# Side-chain swaps in a minibinder for a CBS domain-containing protein

The target is an Actinomycetes CBS domain-containing protein, or possibly one domain of it: MSVYGLDLGHATTVEAEHWLADLPSVPGLVACTHLVHHGRRRVVITLAAPAGLDTVGLPYRADQPTGEDGATRTAADDHAAGRAGRAVIYPGVERLVGVLSVADLLAASAIGRVKLIGGVDPTVAPDTLIDTRDFVRPQWMDGELTLVATPAPAGRIAPFEVPNPTPCCGGSH

The starting design is a 63-residue minibinder: SIEEIIEYLKEDEEVKILLDKLDILIERGYLNPFLDRKAKKLGVSKKDYVKALEKYKERVRGQ

This is the structural model for those sequences.
């Protein structure tokens, strides 16, 4: 399965997510953002789907400036190998709302594991409750989509990456 | 020193996770409580801790 990399010059992950939100529904799509720090900071997008991306419904705005440092190729390789990539679109993401058990989150989505950091005990029981905050962005890690979580009140856990209430601009109010 | 911090980073299992999230977390401004705890544990400034993380990421990832 080929991974398609796009460098559209996005300056932030918010801009990249806005672009991704315009994509038509593609069965099994995993779409990731990758922050590139070499040279001008920018966000590269990677896309992969089981049936490929040649189908009708791909956005015609997918112009791809080629990065001189090979950042797009590196991002695609990382996605393909499960080494890196912050998943924005993935199977089951729309079901990850409210408070769920770890078991339910894993059963409902392409997320393969939950990894707890910042706690005394790294063990995550299947019945542990996750407060998703309706914003779940796992990442490729060790060959699987992994949700990084931290301890939360009431014996729950929550995604380490929390939603940013500011829209696509840097307003302070 | 930065090099002393890097020696501690090599043995921190959560550092692998931080390296893959560091750029995104800095971009979104959500780093403070986690990085505050890490820097405080080592008795260093958060600024120096982040510098060490960035340098260590460059050495390990070539980026």
């Amino acid at each position: 399965m080929s991974v398609y990399g796009l460098d559209l010059g996005h300056a932030t992950t918010v801009e990249a997510e806005h672009w991704l939100a315009d994509l038509p529904s593609v069965p099994g799509l995993v779409a990731c953002t990758h922050l590139v720090h070499h040279g001008r900071r920018r966000v590269v997008i990677t896309l992969a789907a089981p049936a490929g991306l040649d189908t009708v419904g791909l956005p015609y705005r997918a112009d791809q400036p080629t990065g001189e440092d090979g950042a797009t190729r590196t991002a695609a390789d990382d996605h393909a190998a499960g080494r890196a990539g912050r998943a924005v679109i993935y199977p089951g993401v729309e079901r990850l709302v409210g408070v769920l058990s770890v078991a339910d989150l894993l059963a409902a989505s392409a997320i393969g594991r939950v990894k707890l950091i910042g706690g005394v005990d790294p063990t995550v029981a299947p019945d542990t409750l996750i407060d998703t905050r309706d914003f779940v962005r796992p990442q490729w890690m060790d060959g699987e989509l992994t949700l990084v979580a931290t301890p939360a009140p009431a014996g729950r856990i929550a995604p380490f990456e929390v939603p940013n209430p500011t829209p696509c601009c840097g307003g302070s109010h | 020193s930065i090099e002393e911090i890097i020696e501690y980073l090599k043995e921190d299992e959560e550092v692998k996770i931080l390296l893959d999230k560091l750029d995104i977390l800095i971009e979104r401004g959500y780093l403070n409580p986690f990085l505050d705890r890490k820097a405080k544990k080592l008795g260093v400034s958060k600024k120096d801790y982040v510098k060490a993380l960035e340098k260590y990421k460059e050495r390990v990832r070539g980026q």

The binder's second helix lies across the site, from target Ile117, past Val148, Phe160 and Glu161, to Thr12 and Thr13. The following loop and third helix also touch the target. All structures and changes in binding here come from computation, not experiment.

## Tyrosine in place of Leu25

Is the binder predicted to be worse than the starting design with tyrosine in place of Leu25?

No, it fares about the same. Tyrosine keeps leucine's contact with target Phe160 and reaches Glu161, while contacts with target Met141 and Arg137 disappear elsewhere. Leucine stays.

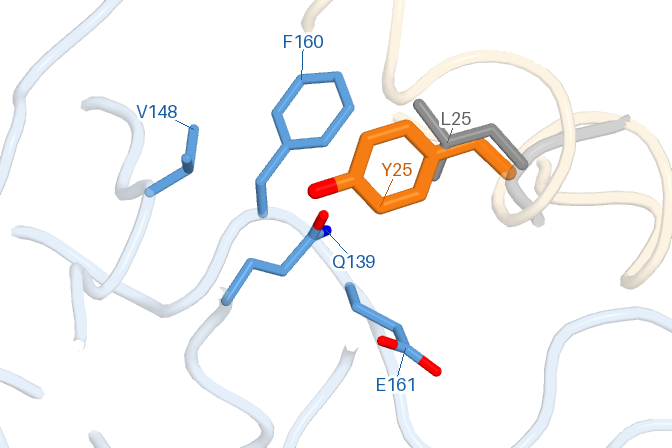
Tyrosine (orange) in place of Leu25 (gray), with target residues including Phe160 and Glu161 in blue. Only one of the repeated predictions is pictured each time, with dashes for its possible hydrogen bonds; the text counts only contacts that most of the models share.

## Asparagine in place of Glu27

True or false: asparagine in place of Glu27 would favor predicted binding?

False; it would disfavor it. Glutamate rests against target Thr12 and Thr13, hydrogen-bonding to the latter's backbone and side chain. Shorter, neutral asparagine may fail to replace those bonds, but this candidate's pose is too uncertain to tell.

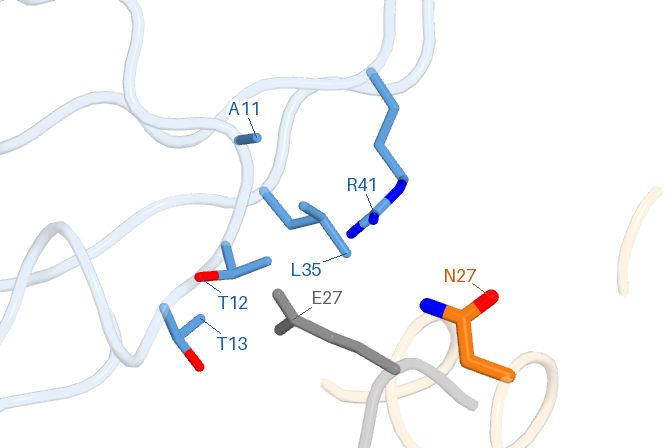
Asparagine in place of Glu27, overlaid on the earlier pose beside target Thr12 and Thr13.

## Glutamine in place of Lys21

Briefly, what does glutamine in place of Lys21 do to modelled binding?

Essentially nothing. This second-helix position gives up a salt bridge to target Glu161 and a hydrogen bond to the Arg137 backbone. Glutamine instead bonds to target Gln139 and lies against Val148 and Phe160, apparently an even trade. The starting design stands.

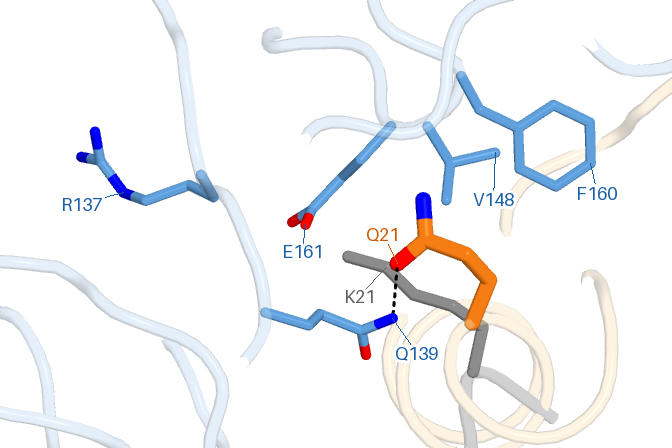
Glutamine in place of Lys21, with target Arg137, Gln139 and Glu161.

## Valine in place of Phe34

Does computed binding rise with valine in place of Phe34?

Yes, it rises sharply. On the third helix, phenylalanine touches target Ile117 and Phe160, whereas valine meets Thr150 and Phe160. The pose shifts: binder Asp23 gains a hydrogen bond to target His37, and binder Lys21 loses its salt bridge. The smaller side chain may let the binder settle more comfortably. This becomes the best design so far.

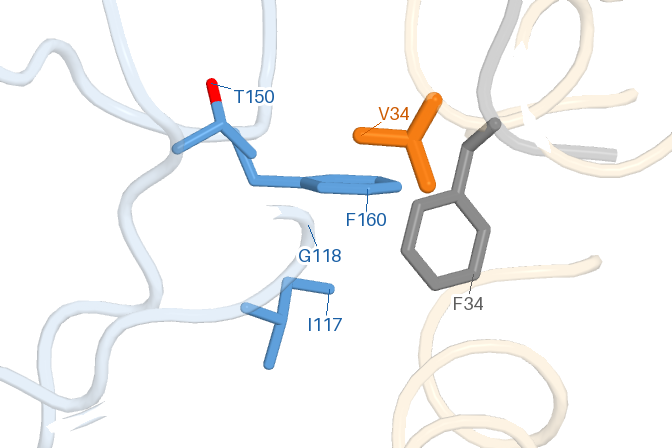
Valine in place of Phe34, with target Ile117, Thr150 and Phe160.

## Histidine in place of Glu27

With histidine in place of Glu27, is the candidate expected to bind worse than the best design so far?

Yes, far worse. Histidine touches target Thr12 and hydrogen-bonds to Arg41, but that seems poor compensation for the lost bonds to target Thr13.

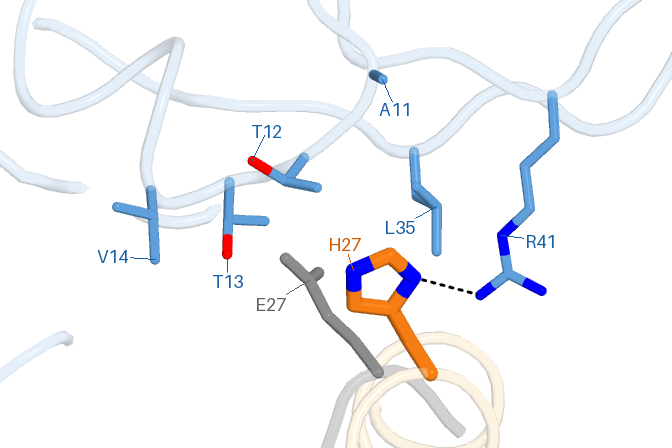
Histidine in place of Glu27, with target Thr12, Thr13 and Arg41.

## Tyrosine in place of Ile26, glutamine in place of Glu27

True or false: tyrosine in place of Ile26 plus glutamine in place of Glu27 would favor modelled binding?

False; the pair would strongly disfavor it. Isoleucine sits against target Arg41, which tyrosine only grazes. Glutamine, despite its similar length, loses glutamate's bonds to target Thr13. Charge may matter here, though neither swap can be blamed alone.

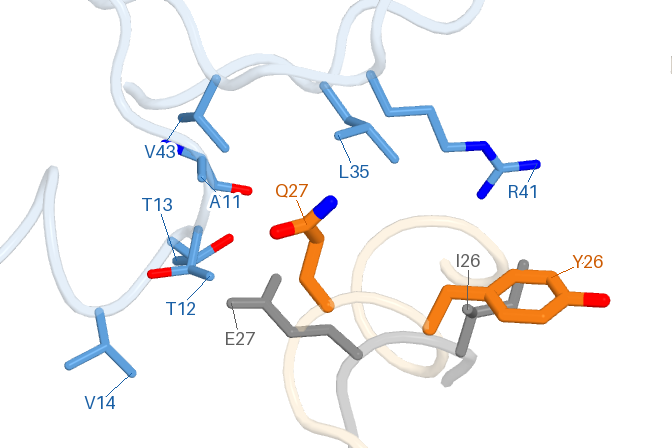
Tyrosine in place of Ile26 and glutamine in place of Glu27, with target Thr13 and Arg41.

## Glutamine in place of Ile24

In short, how does glutamine in place of Ile24 affect predicted binding?

It impairs it severely. Isoleucine nestles against target Thr13 and Glu161, while glutamine merely brushes Arg86 and Glu161. This second-helix position probably needs nonpolar bulk, which can pack against the carbon portions of polar neighbors.

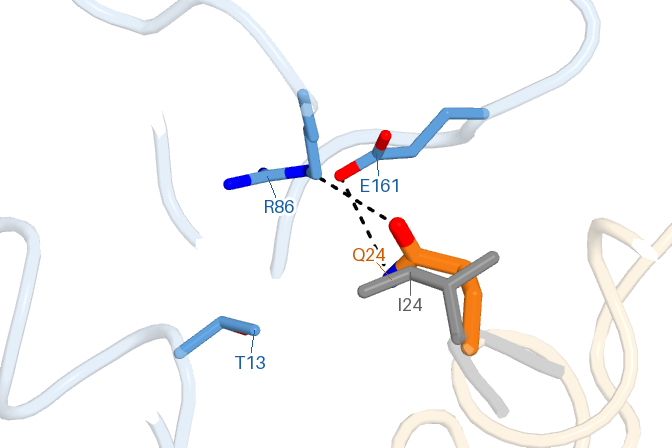
Glutamine in place of Ile24, with target Thr13, Arg86 and Glu161.

## Asparagine in place of Asp23, leucine in place of Arg28

Does expected binding rise with asparagine in place of Asp23 and leucine in place of Arg28?

No, it falls steeply. Asparagine keeps the hydrogen bond to target His37 but leaves Leu35. Leucine cannot form arginine's salt bridge to target Glu161 and hardly reaches the surface. That lost bridge is a plausible cause, but the swaps are not tested separately.

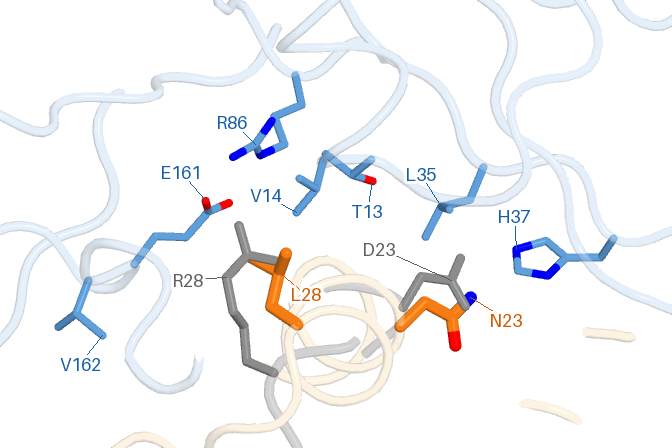
Asparagine in place of Asp23 and leucine in place of Arg28, with target His37 and Glu161.

## Tyrosine in place of Arg37

Does tyrosine in place of Arg37 make a worse binder in the predictions?

No, it binds about the same. From the third helix, arginine skims target Gly118, Thr150 and Pro151. Tyrosine lies against target Gly118 and Gly119 with no evident benefit, so arginine remains.

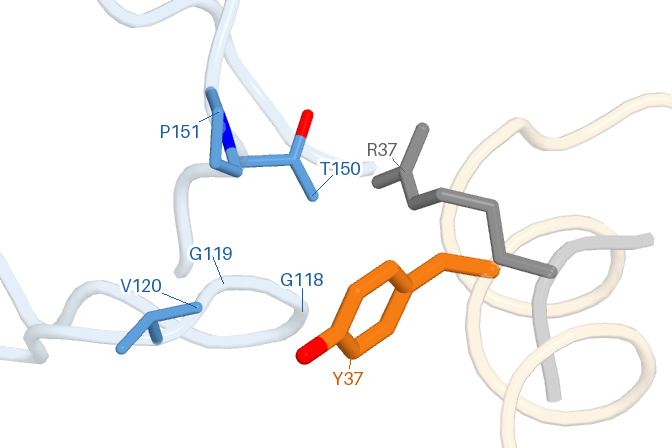
Tyrosine in place of Arg37, with target Gly118, Gly119 and Thr150.

## Methionine in place of Ile24

True or false: methionine in place of Ile24 would favor computed binding?

False; it would weaken it. Methionine retains target Glu161 but exchanges Thr13 for Phe160. The penalty is milder than glutamine's, suggesting that nonpolar character helps and that isoleucine's branched shape matters too.

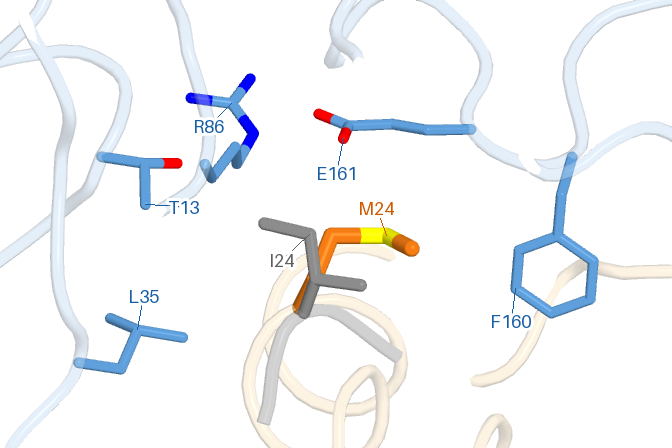
Methionine in place of Ile24, with target Thr13, Phe160 and Glu161.

## Asparagine in place of Lys21

Briefly, what does asparagine in place of Lys21 mean for predicted binding?

It improves it. Like lysine in this pose, asparagine hydrogen-bonds to target Gln139 and touches Phe160, though it gives up Val148. Binder Arg28 also gains a bond to the target's Val162 backbone. A compact amide may fit better, although the longer glutamine, which made no difference, was tried before the pose shifted. This is now the best design so far.

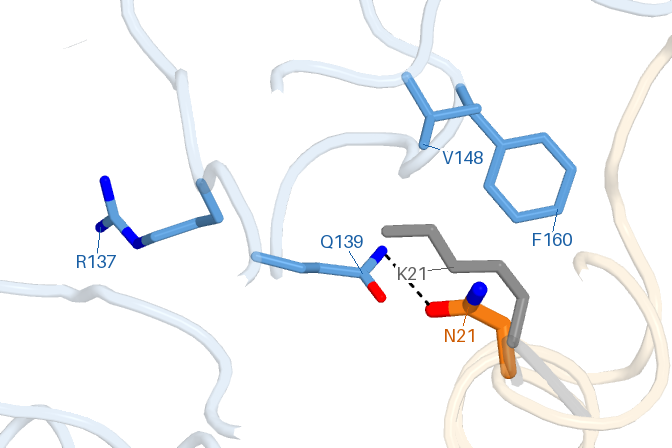
Asparagine in place of Lys21, with target Gln139, Val148 and Phe160.

## Tryptophan in place of Asp23, phenylalanine in place of Asn32

Does modelled binding rise with tryptophan in place of Asp23 and phenylalanine in place of Asn32?

No, it drops greatly. Tryptophan spreads over target Leu35, His37, Arg41 and Arg42, but forfeits aspartate's hydrogen bond to His37 and salt bridge to Arg41. In the binder's loop, phenylalanine covers target Phe160 through Val162 but loses asparagine's bond to the Phe160 backbone. For the pair, broader packing apparently cannot replace polar bonds.

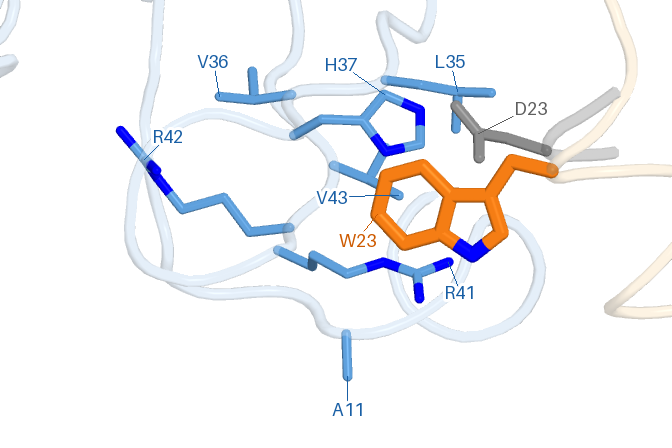
Tryptophan in place of Asp23, with target Leu35, His37 and Arg41.

## Aspartate in place of Glu14, lysine in place of Arg28

Is the binder predicted to be worse with aspartate in place of Glu14 and lysine in place of Arg28?

No, it is expected to bind better. Aspartate preserves the contact with target Ile117 and the bond to the Gly118 backbone. Lysine, though still near the target's positive Arg86, keeps the Glu161 salt bridge and Val162 backbone bond, and adds a hydrogen bond to Asn164. Both swaps carry forward.

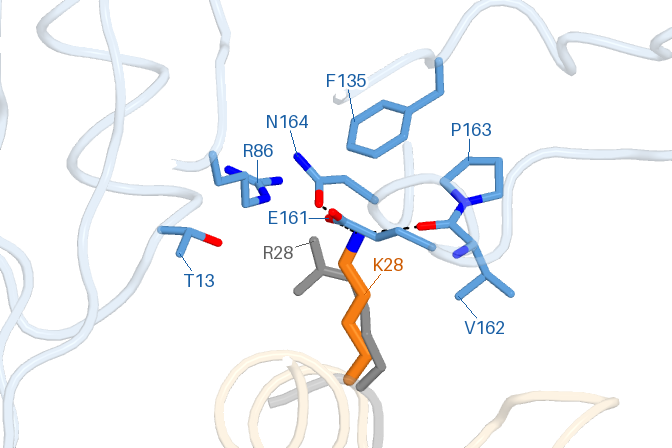
Lysine in place of Arg28, with target Glu161, Val162 and Asn164.

## Glutamate in place of Asp14

True or false: glutamate in place of Asp14 would favor predicted binding?

False; it would be about unchanged. Either acid touches target Ile117 and bonds to the Gly118 backbone. This reversal points to binder Lys28 as the source of the preceding gain. Aspartate stays.

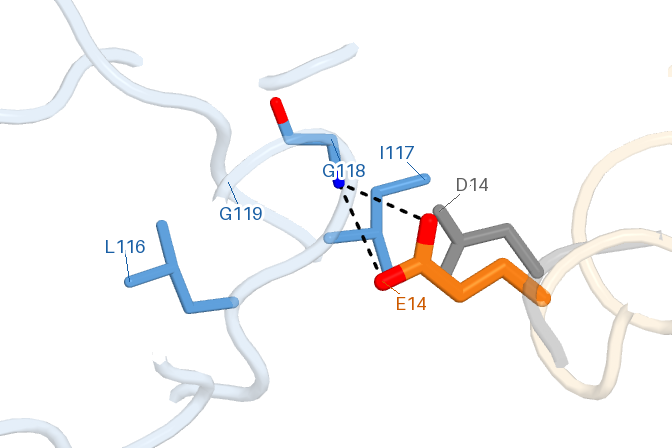
Glutamate in place of Asp14, with target Ile117 and Gly118.

## Leucine in place of Glu27

In brief, how does leucine in place of Glu27 affect computed binding?

It impairs it badly. Glutamate now bonds to the backbone of target Thr13 and Val14 and to the Thr13 side chain, and forms a salt bridge with Arg41. Leucine's side chain can do none of this and finds no lasting contact. Binder Leu18 and Asn32 also lose their packing against target Phe160.

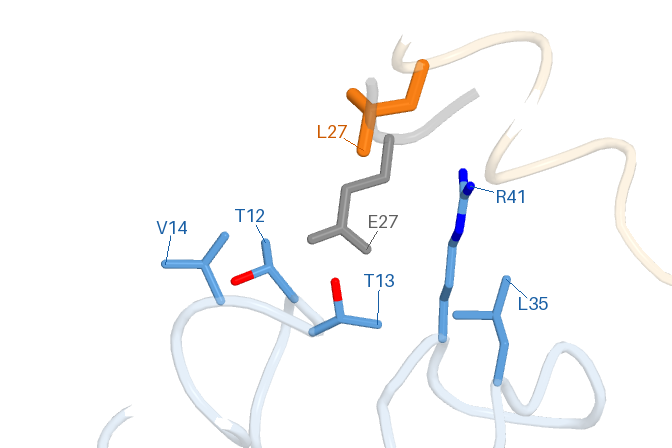
Leucine in place of Glu27, with target Thr13, Val14 and Arg41.

## Alanine in place of Glu27

Does predicted binding rise with alanine in place of Glu27?

No, it falls. Alanine makes no stable contact, and binder Ile24 slips off target Thr13. Losing glutamate's bonds is again the likely cause, though the contacts do not clearly explain why alanine costs less than leucine.

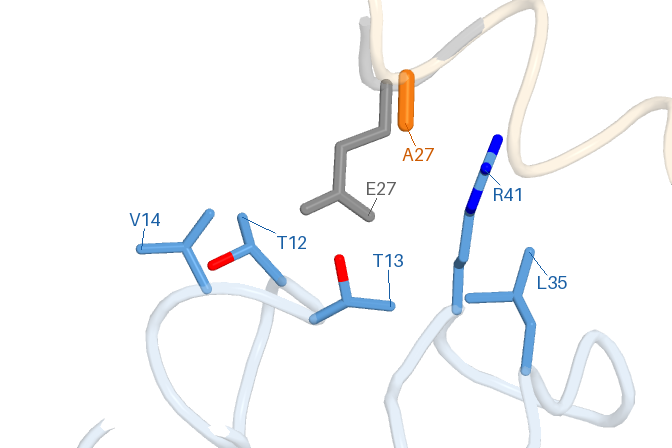
Alanine in place of Glu27, with target Thr13, Val14 and Arg41.

## What does this target want from a binder?

The best design overall carries Asp14, Asn21, Lys28 and Val34: SIEEIIEYLKEDEDVKILLDNLDILIEKGYLNPVLDRKAKKLGVSKKDYVKALEKYKERVRGQ

It is predicted to bind far better than the starting design, with a confidently modelled interface.

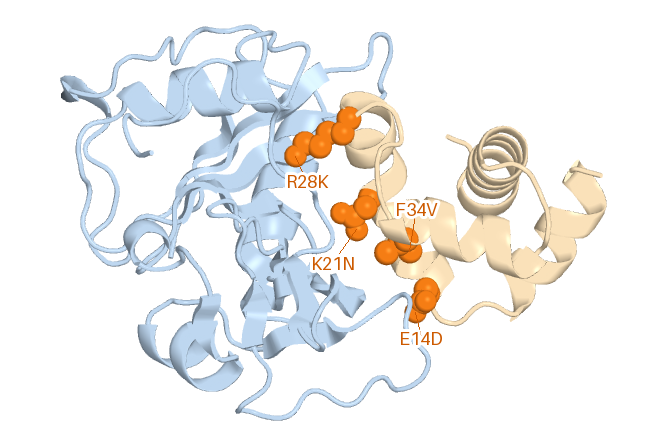
The final complex, with the target pale blue, the binder pale orange and side chains that differ from the start as orange spheres.

The predictions favor a second helix with glutamate at binder position 27, facing target Thr13, Val14 and Arg41; every candidate replacing it fares worse. They also favor branched, nonpolar isoleucine at 24, a short amide at 21 for target Gln139, and lysine at 28 for target Glu161 and Asn164. On the third helix, compact valine at 34 suits target Thr150 and Phe160. Binder Asp23 and Asn32 look worth keeping, though that evidence comes from paired swaps, while positions 14, 25 and 37 tolerate the alternatives tried.

The predictions argue against phenylalanine's bulk at 34, a polar amide at 24, and trading well-placed hydrogen bonds and salt bridges for hydrophobic surface.